Q: How does a binder grip a site where prolines and other nonpolar side chains lie among polar groups and exposed backbone? The target is a cyclase from a Chloroflexota bacterium, and the binder is a nanobody.

Target: MVKVIVQHRVIDYDRWLPVFTDHESVRRRHGAIGHSISREIADRNSVVIVNEFATVDGARAFSQDPSLPAAMAAGGVDGVPHVWIADDAETRTY

Starting binder: QVQLQESGGGLVQAGGSLRLSCAGSGRLSDFKFTAWFRQAPGKEREFVSSIEWEGGTPVYRDSVKGRFTIARDNAANAVYLQMNSLKPEDTAVYYCAAGNDWFRLSYWGQGTQVTVSS

Here is the predicted structure of the unmutated complex.
């Protein structure tokens, strides 16, 4: 399993969330199987998204999808995203 | 190894216009995305506008829609940003960027200063 972890600021979380939700078909087309959204405690408009992909190739194809600039603009993404593409090394529930 | 260079910045009064140019040492048409970003003092770099070289509708941040126009010129190997009705809040260093991966645009220019006085 591959994670695509994205951190970026948005102008308004409530504007951003529906746009992110509506973009799900694009993520699934590239093999996404789930996600989580976290909001930074100290900055509620700094958003961390963890997307789970079946393959590295799917994760990379998503990052190159031509719909991303329009989705980011429509959602009010304000800065340059910070992105990590990583394999799972360990998952534990306490 | 593509190098990008911005030009056309300067000092302008509010309500005025400037046209920025981004030129590349290699073919800009080799990249899916060309975009303009800007950075004001003490702020993070923010998206302004983008264009896909192979069609697509240009994209703009909300605060510049209707005032800024991005255009590509394949013959000149350049991308332009026409900035009209400039406001003091548009004051920033403007960067051109290009790449195939939206999350990691690989090539950036050194920036051109735009200063809008009231």
């Amino acid at each position: 399993m591959v994670k695509v972890i994205v951190q970026h600021r948005v102008i308004d979380y409530d504007r951003w969330l529906p746009v992110f939700t509506d973009h799900e078909s694009v993520r699934r087309r590239h093999g996404a199987i789930g996600h989580s959204i976290s909001r930074e405690i100290a900055d509620r408009n700094s958003v961390v998204i963890v997307n789970e992909f079946a393959t590295v190739d799917g994760a990379r194809a998503f990052s190159q999808d031509p719909s991303l600039p329009a989705a980011m603009a429509a959602g009010g993404v304000d800065g340059v995203p910070h992105v990590w593409i990583a394999d799972d090394a360990e998952t534990r529930t306490y | 190894q593509v190098q990008l260079q911005e030009s056309g910045g300067g000092l302008v009064q509010a309500g005025g216009s400037l046209r920025l140019s981004c030129a590349g040492s290699g073919r800009l048409s080799d990249f899916k995305f060309t975009a303009w970003f800007r950075q004001a003092p003490g702020k993070e770099r923010e998206f302004v506008s983008s264009i896909e070289w192979e069609g697509g509708t240009p994209v703009y941040r909300d605060s510049v829609k209707g005032r800024f126009t991005i255009a590509r010129d394949n013959a000149a190997n350049a991308v332009y940003l026409q900035m009209n009705s400039l406001k003091p809040e548009d004051t920033a260093v403007y960067y051109c960027a290009a790449g195939n991966d939206w999350f990691r645009l690989s090539y950036w220019g050194q920036g051109t200063q735009v200063t809008v006085s009231s």

A: It has to cover the greasy surface without stranding polar groups that would otherwise bond to water. With each chain numbered sequentially, the binder's CDR3 loop meets the target's Ser63, Leu68, Met72 and Val83, while CDR1 and CDR2 face Pro66 and Pro69. All structures and outcomes here are computed, not measured. Each trial alters the template, meaning the best binder so far.

Q: Tell me plainly whether isoleucine in place of Val59, with aspartate in place of Asn100, helps or harms predicted binding.

A: Harms, badly. In CDR2, Val59 rests on the target's Pro69 and Ala70; in CDR3, Asn100 grazes its Gln64. The variant cannot be placed reliably, so contacts offer no explanation.

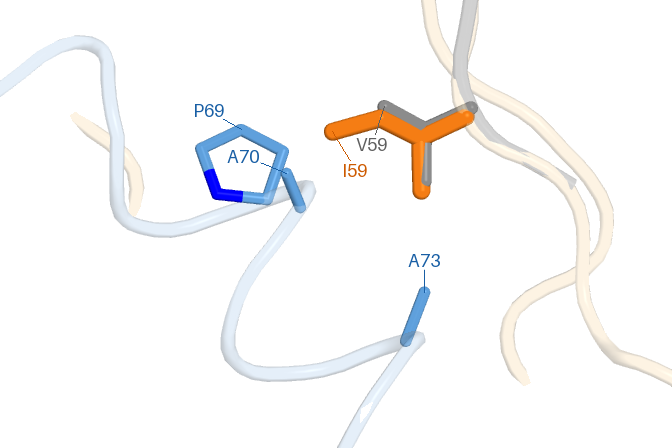
Isoleucine (orange) in place of Val59 (gray), overlaid on the template's pose near target Pro69, Ala70 and Ala73 (blue). The close-ups each come from a single predicted structure, whose polar contacts are dashed; a bond that most other predictions lack is treated as absent in the text.

Q: Is predicted binding worse or better with aspartate in place of Asn100 and leucine in place of Phe103?

A: Far better, and this becomes the template. Asp100 still only grazes the target's Gln64. In CDR3, Leu103 keeps phenylalanine's contacts with target Phe62, Ser63, Leu68 and Met72, but gives up Val6, Pro81 and Val83. Leucine may fit this hollow more comfortably, though neither substitution is isolated. Aspartate's presence here casts suspicion on isoleucine in the previous trial.

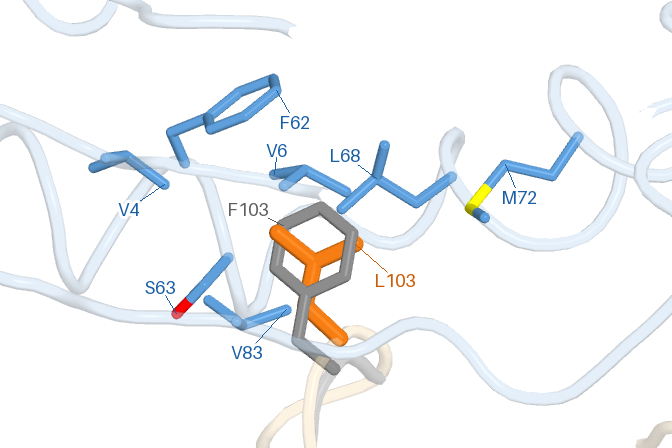
Leucine in place of Phe103, among target Phe62, Leu68 and Met72.

Q: How does phenylalanine in place of Arg104 look for predicted binding?

A: Poor; it deteriorates. This CDR3 arginine hydrogen-bonds to the backbone of target Val83. The ring lies against Val83 and Ile85 instead, which apparently does not repay the lost bond.

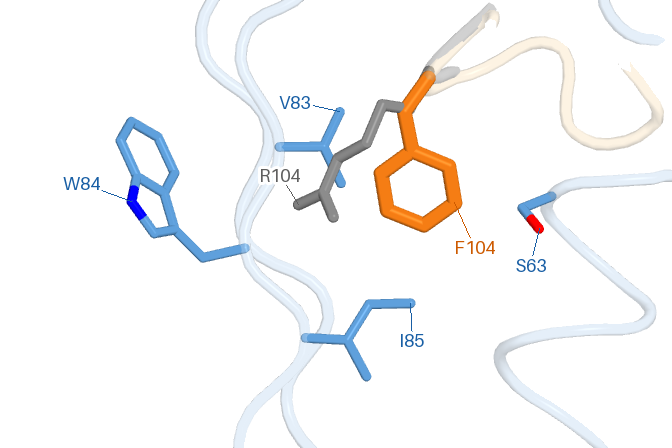
Phenylalanine in place of Arg104, beside target Val83 and Ile85.

Q: Is the variant with threonine in place of Ser50 and glutamate in place of Gly55 predicted to outperform the template?

A: It is, and both CDR2 substitutions carry forward. Ser50 hardly reaches the target's Pro69, whereas threonine, with its extra methyl, sits against it. Position 55 makes no lasting contact either way, so threonine is the likelier contributor. The gain comes despite binder Lys32 and Arg104 losing their hydrogen bonds to the target's backbone.

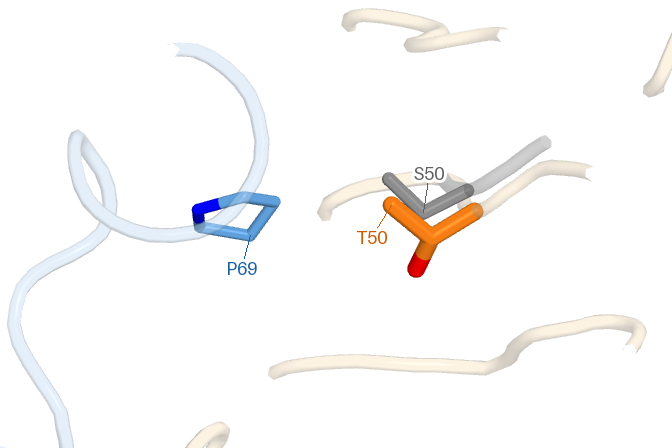
Threonine in place of Ser50, beside target Pro69.

Q: Do methionine in place of Phe33 and asparagine in place of Asp100 make a better binder in the model?

A: No, a much worse one. In CDR1, Phe33 covers the target's Gln64, Pro66 and Pro69, while methionine merely brushes Pro69. Position 100 stays peripheral. Aromatic faces stack well on proline rings, so losing that face plausibly outweighs the salt bridge and hydrogen bond regained elsewhere.

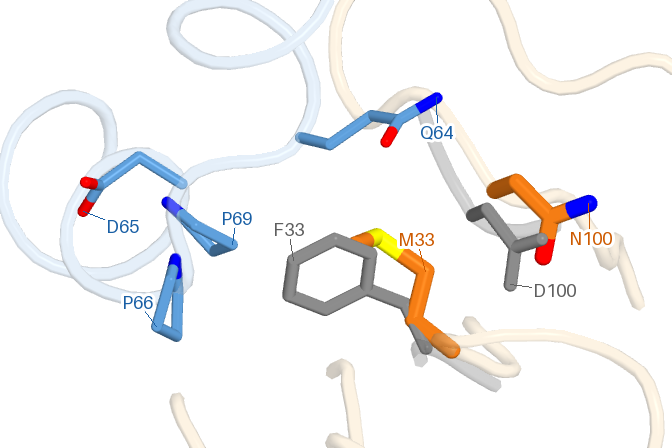
Methionine in place of Phe33 and asparagine in place of Asp100, near target Gln64, Pro66 and Pro69.

Q: Do arginine in place of Lys32 and valine in place of Asp100 make the binder stickier, as modelled?

A: No, about equally sticky, so the template stays. In CDR1, lysine leans on the target's Gln64, and arginine hydrogen-bonds to that residue's backbone. Valine, like aspartate, skims target Ser63 and Gln64, suggesting that position 100 needs no charge.

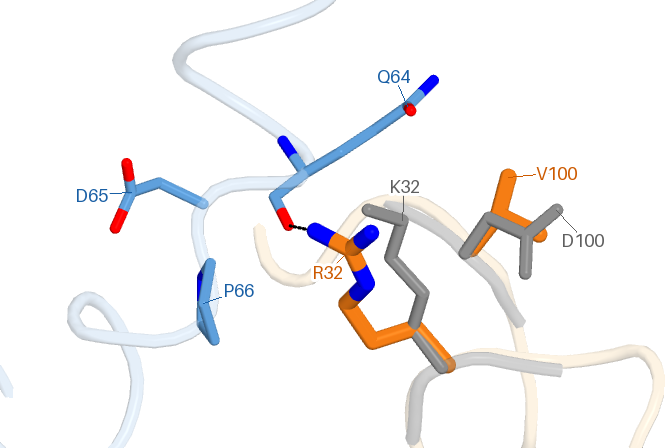
Arginine in place of Lys32 and valine in place of Asp100, near target Gln64.

Q: Does proline in place of Asp100 help or harm predicted binding?

A: Harms, severely. Proline itself still grazes the target's Gln64, but binder Phe33 loses Gln64 and Pro66, and Leu103 loses the target's Phe62. Proline's constrained backbone may distort CDR3 and disturb its neighbours.

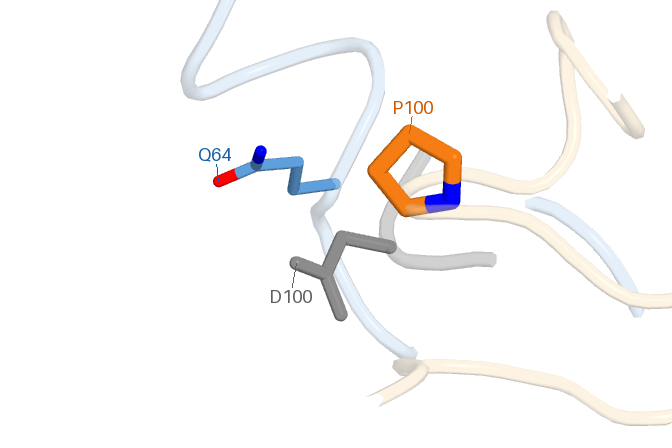
Proline in place of Asp100, near target Gln64.

Q: Is modelled binding worse or better with threonine in place of Lys32 and methionine in place of Phe33?

A: Far worse. Threonine scarcely reaches the target's Gln64, and methionine again surrenders Gln64 and Pro66, only brushing Pro69. Two heavy losses now share Met33, which implicates it without isolating it.

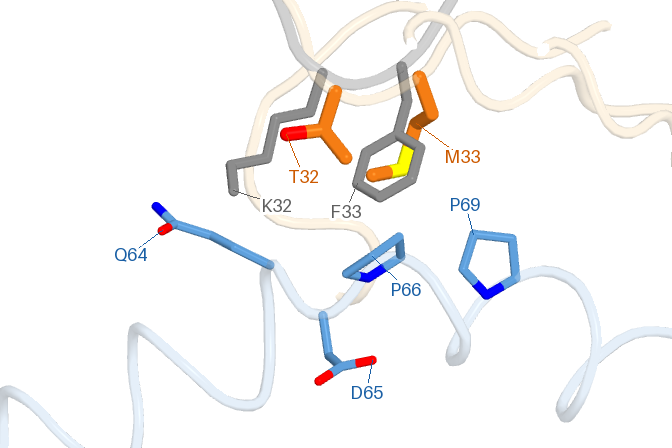
Threonine in place of Lys32 and methionine in place of Phe33, near target Gln64, Pro66 and Pro69.

Q: How does leucine in place of Glu52 look?

A: Promising: predicted binding improves, giving a new template. This CDR2 glutamate makes only glancing contact with the target's Pro66, while leucine settles against it. A hydrocarbon probably suits that nonpolar ring better than a charge does. Binder Lys32 and Arg104 also recover their hydrogen bonds to the target's backbone.

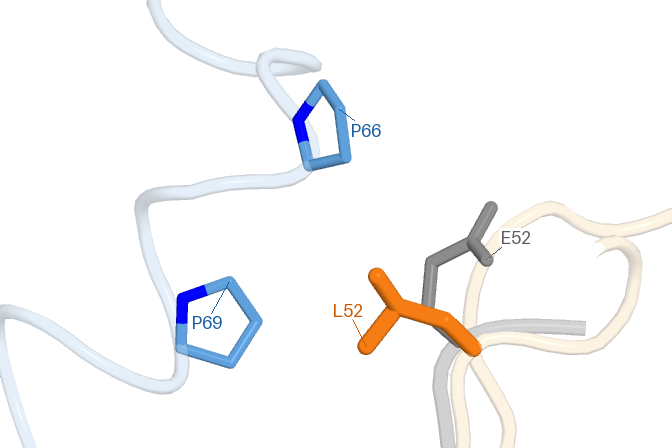
Leucine in place of Glu52, near target Pro66 and Pro69.

Q: Would asparagine in place of Asp100, with glutamate in place of Asp101, outperform the template?

A: No; predicted performance is on par, and neither is kept. In CDR3, Glu101 trades aspartate's hydrogen bond to target Ser63 for a salt bridge with target Arg60, while binder Lys32 and Arg104 lose their hydrogen bonds. Gains and losses may cancel. Asn100 remains marginal, as aspartate is.

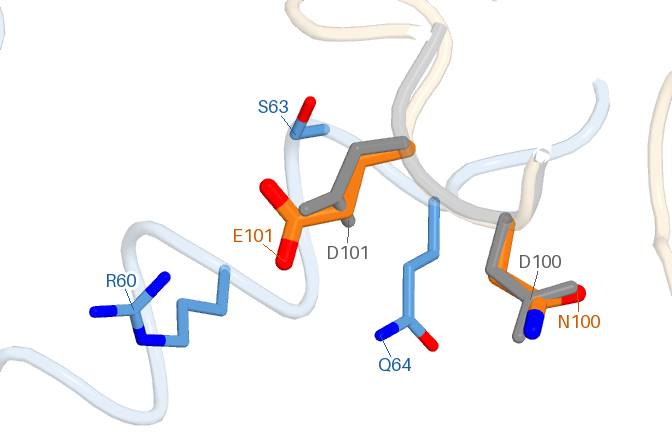
Asparagine in place of Asp100 and glutamate in place of Asp101, near target Arg60, Ser63 and Gln64.

Q: Do serine in place of Lys32 and leucine in place of Asp101 improve the binder?

A: No, it is predicted to be far worse. Serine loses lysine's hold on the target's Gln64. Leucine touches target Ser63 and Gln64 but cannot keep the hydrogen bond to Ser63. Either polar loss could be responsible.

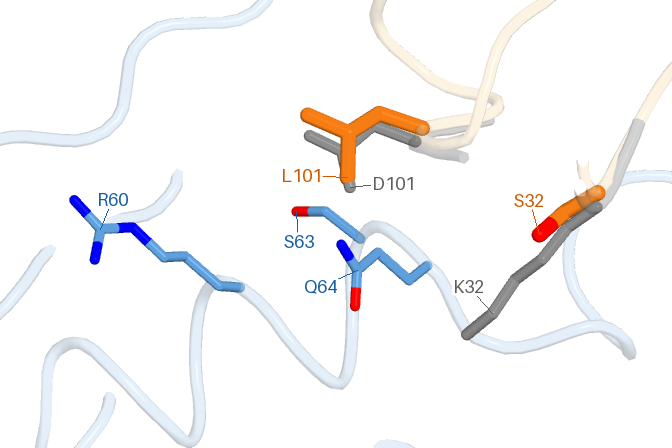
Serine in place of Lys32 and leucine in place of Asp101, near target Ser63 and Gln64.

Q: Is the binder stickier with isoleucine in place of Leu103 and leucine in place of Arg104?

A: No, less sticky in the prediction. Isoleucine branches closer to the backbone and misses the target's Phe62 and Leu68. Leu104 forfeits the hydrogen bond to target Val83 and finds no stable partner. Both changes may cost something.

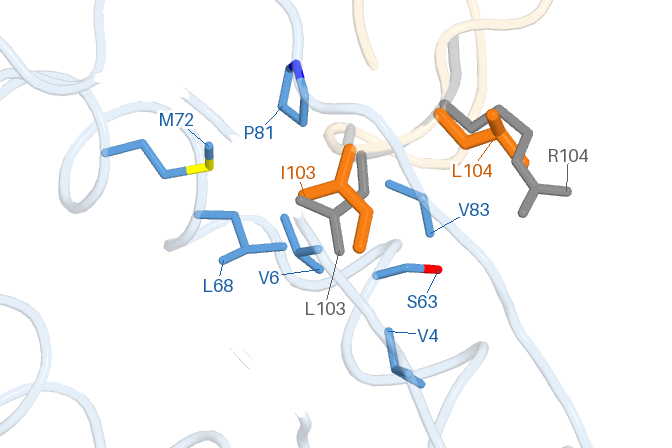
Isoleucine in place of Leu103 and leucine in place of Arg104, near target Leu68, Met72 and Val83.

Q: Plainly, does tryptophan in place of Val59 help or harm?

A: It harms predicted binding greatly. Tryptophan touches the same target residues, Pro69 and Ala70, but binder Trp102 loses the target's Met72. Together with the isoleucine variant, this suggests little room for anything larger than valine.

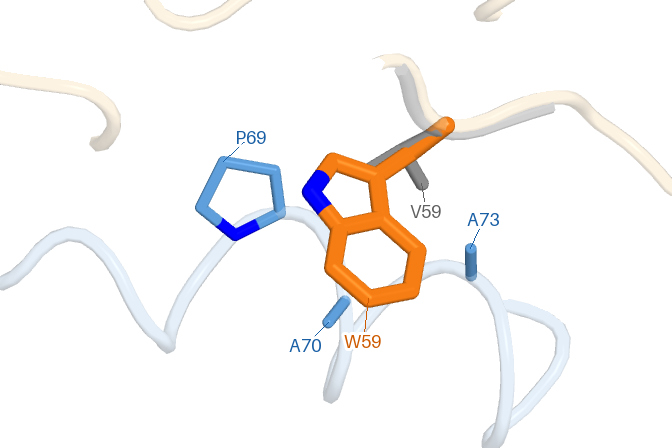
Tryptophan in place of Val59, near target Pro69, Ala70 and Ala73.

Q: Is computed binding worse or better with methionine in place of Leu52 and valine in place of Leu103?

A: Worse. Methionine preserves the contact with target Pro66, but valine loses target Phe62, Leu68 and Met72, keeping Ser63 and Val83. It seems too short for the hollow, making it the likelier cause.

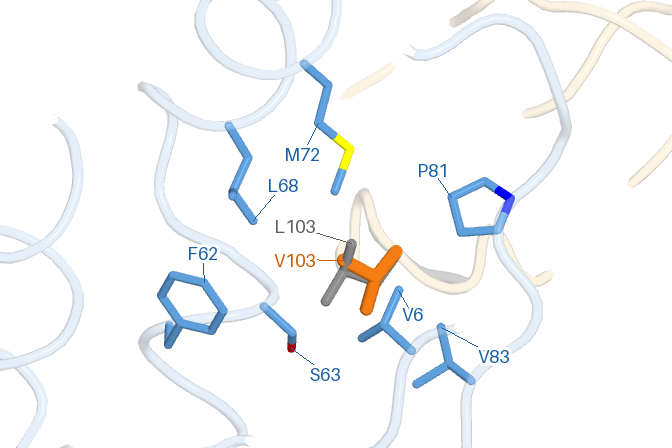
Valine in place of Leu103, near target Phe62, Leu68, Met72 and Val83.

Q: How do leucine in place of Trp102 and isoleucine in place of Arg104 look?

A: Very poor; predicted binding falls sharply. In CDR3, Trp102 spans target Leu68, Pro69 and Met72 and shares a backbone hydrogen bond with Ser63. Leucine retains only Pro69. Ile104 touches target Val83 without bonding to it, so nonpolar cover and polar anchoring are lost together.

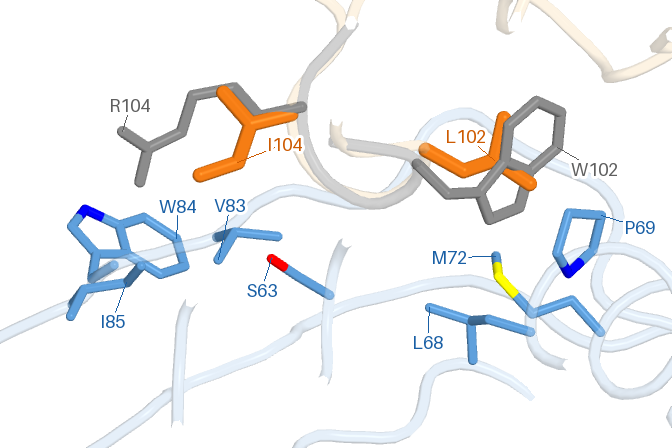
Leucine in place of Trp102 and isoleucine in place of Arg104, near target Leu68, Pro69, Met72 and Val83.

Q: Does arginine in place of Lys32, on its own, outperform the template?

A: No, the predictions are about level, and lysine stays. Both long, positive side chains lie along the target's Gln64 and hydrogen-bond to its backbone, so they appear interchangeable.

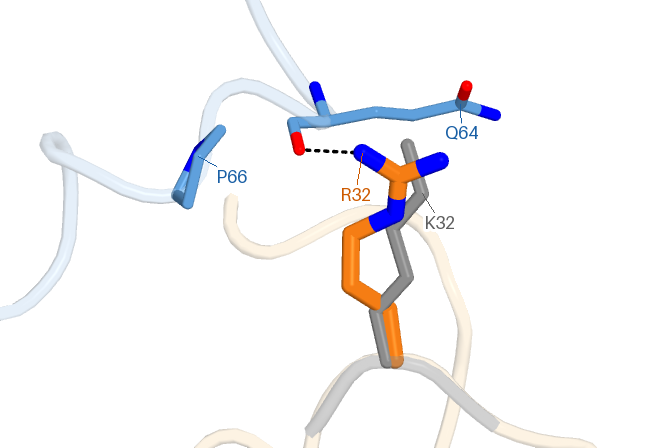
Arginine in place of Lys32, near target Gln64 and Pro66.

Q: Does leucine in place of both Trp102 and Arg104 make a better binder?

A: No, a far worse one in the model. Leu102 keeps the backbone bond to target Ser63 this time, yet still loses Leu68 and Met72. Leu104 touches target Val83 with no hydrogen bond. Saving the Ser63 bond is apparently not enough without these two large side chains.

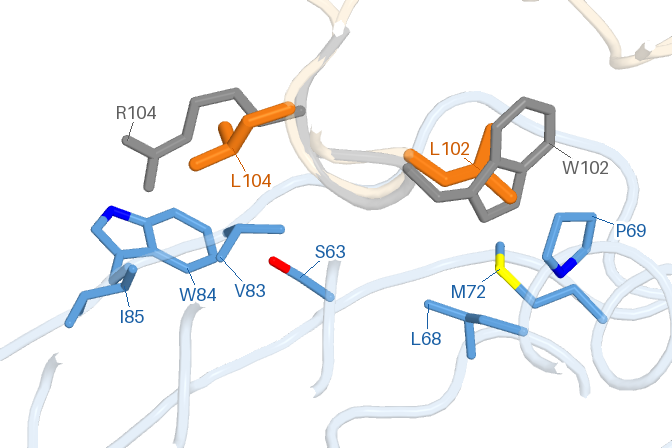
Leucine in place of Trp102 and Arg104, near target Ser63, Leu68, Met72 and Val83.

Q: Does tyrosine in place of Leu52 make the binder stickier?

A: No, it is predicted to be much less sticky. Tyrosine keeps target Pro66 and hydrogen-bonds to the backbone of Gln64, but the binder shifts. Its Lys32 loses its own bond to Gln64, and Phe33 leaves both target prolines. The ring probably crowds this spot, and new framework contacts do not compensate.

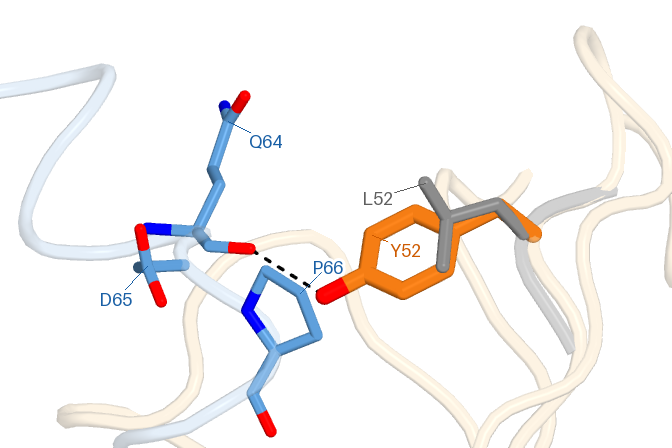
Tyrosine in place of Leu52 near target Gln64 and Pro66, with the template overlaid on the new pose.

Q: Which design is best overall?

A: The template carrying Thr50, Leu52, Glu55, Asp100 and Leu103. It has a confidently modelled interface and is predicted to bind far better than the start.

Final binder: QVQLQESGGGLVQAGGSLRLSCAGSGRLSDFKFTAWFRQAPGKEREFVSTILWEEGTPVYRDSVKGRFTIARDNAANAVYLQMNSLKPEDTAVYYCAAGDDWLRLSYWGQGTQVTVSS

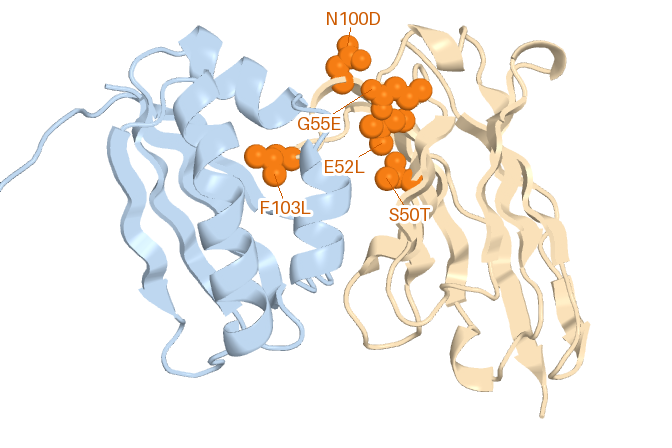
The final complex, with the target pale blue, the binder pale orange and substituted side chains as orange spheres.

Q: What does this target want from a binder?

A: The predictions favor closely fitted nonpolar side chains. The binder's Trp102 and Leu103 cover the target's Leu68 and Met72, with leucine also reaching Phe62. Aromatic Phe33 and the more compact Thr50, Leu52 and Val59 surround target Pro66 and Pro69.

They also favor polar anchors: lysine or arginine at binder position 32 for the target's Gln64 backbone, an acid at 101 for its Ser63 or Arg60, and arginine at 104 for its Val83 backbone. The framework adds cover over target Val80 and a salt bridge from binder Asp62 to target Arg15, though no trial tests these.

They disfavor bulky rings at binder positions 52 and 59, proline at the otherwise tolerant 100, and nonpolar replacements for the anchors. Less certainly, since the evidence comes from paired substitutions, they argue against giving up the rings at 33 and 102 or putting valine or isoleucine at 103.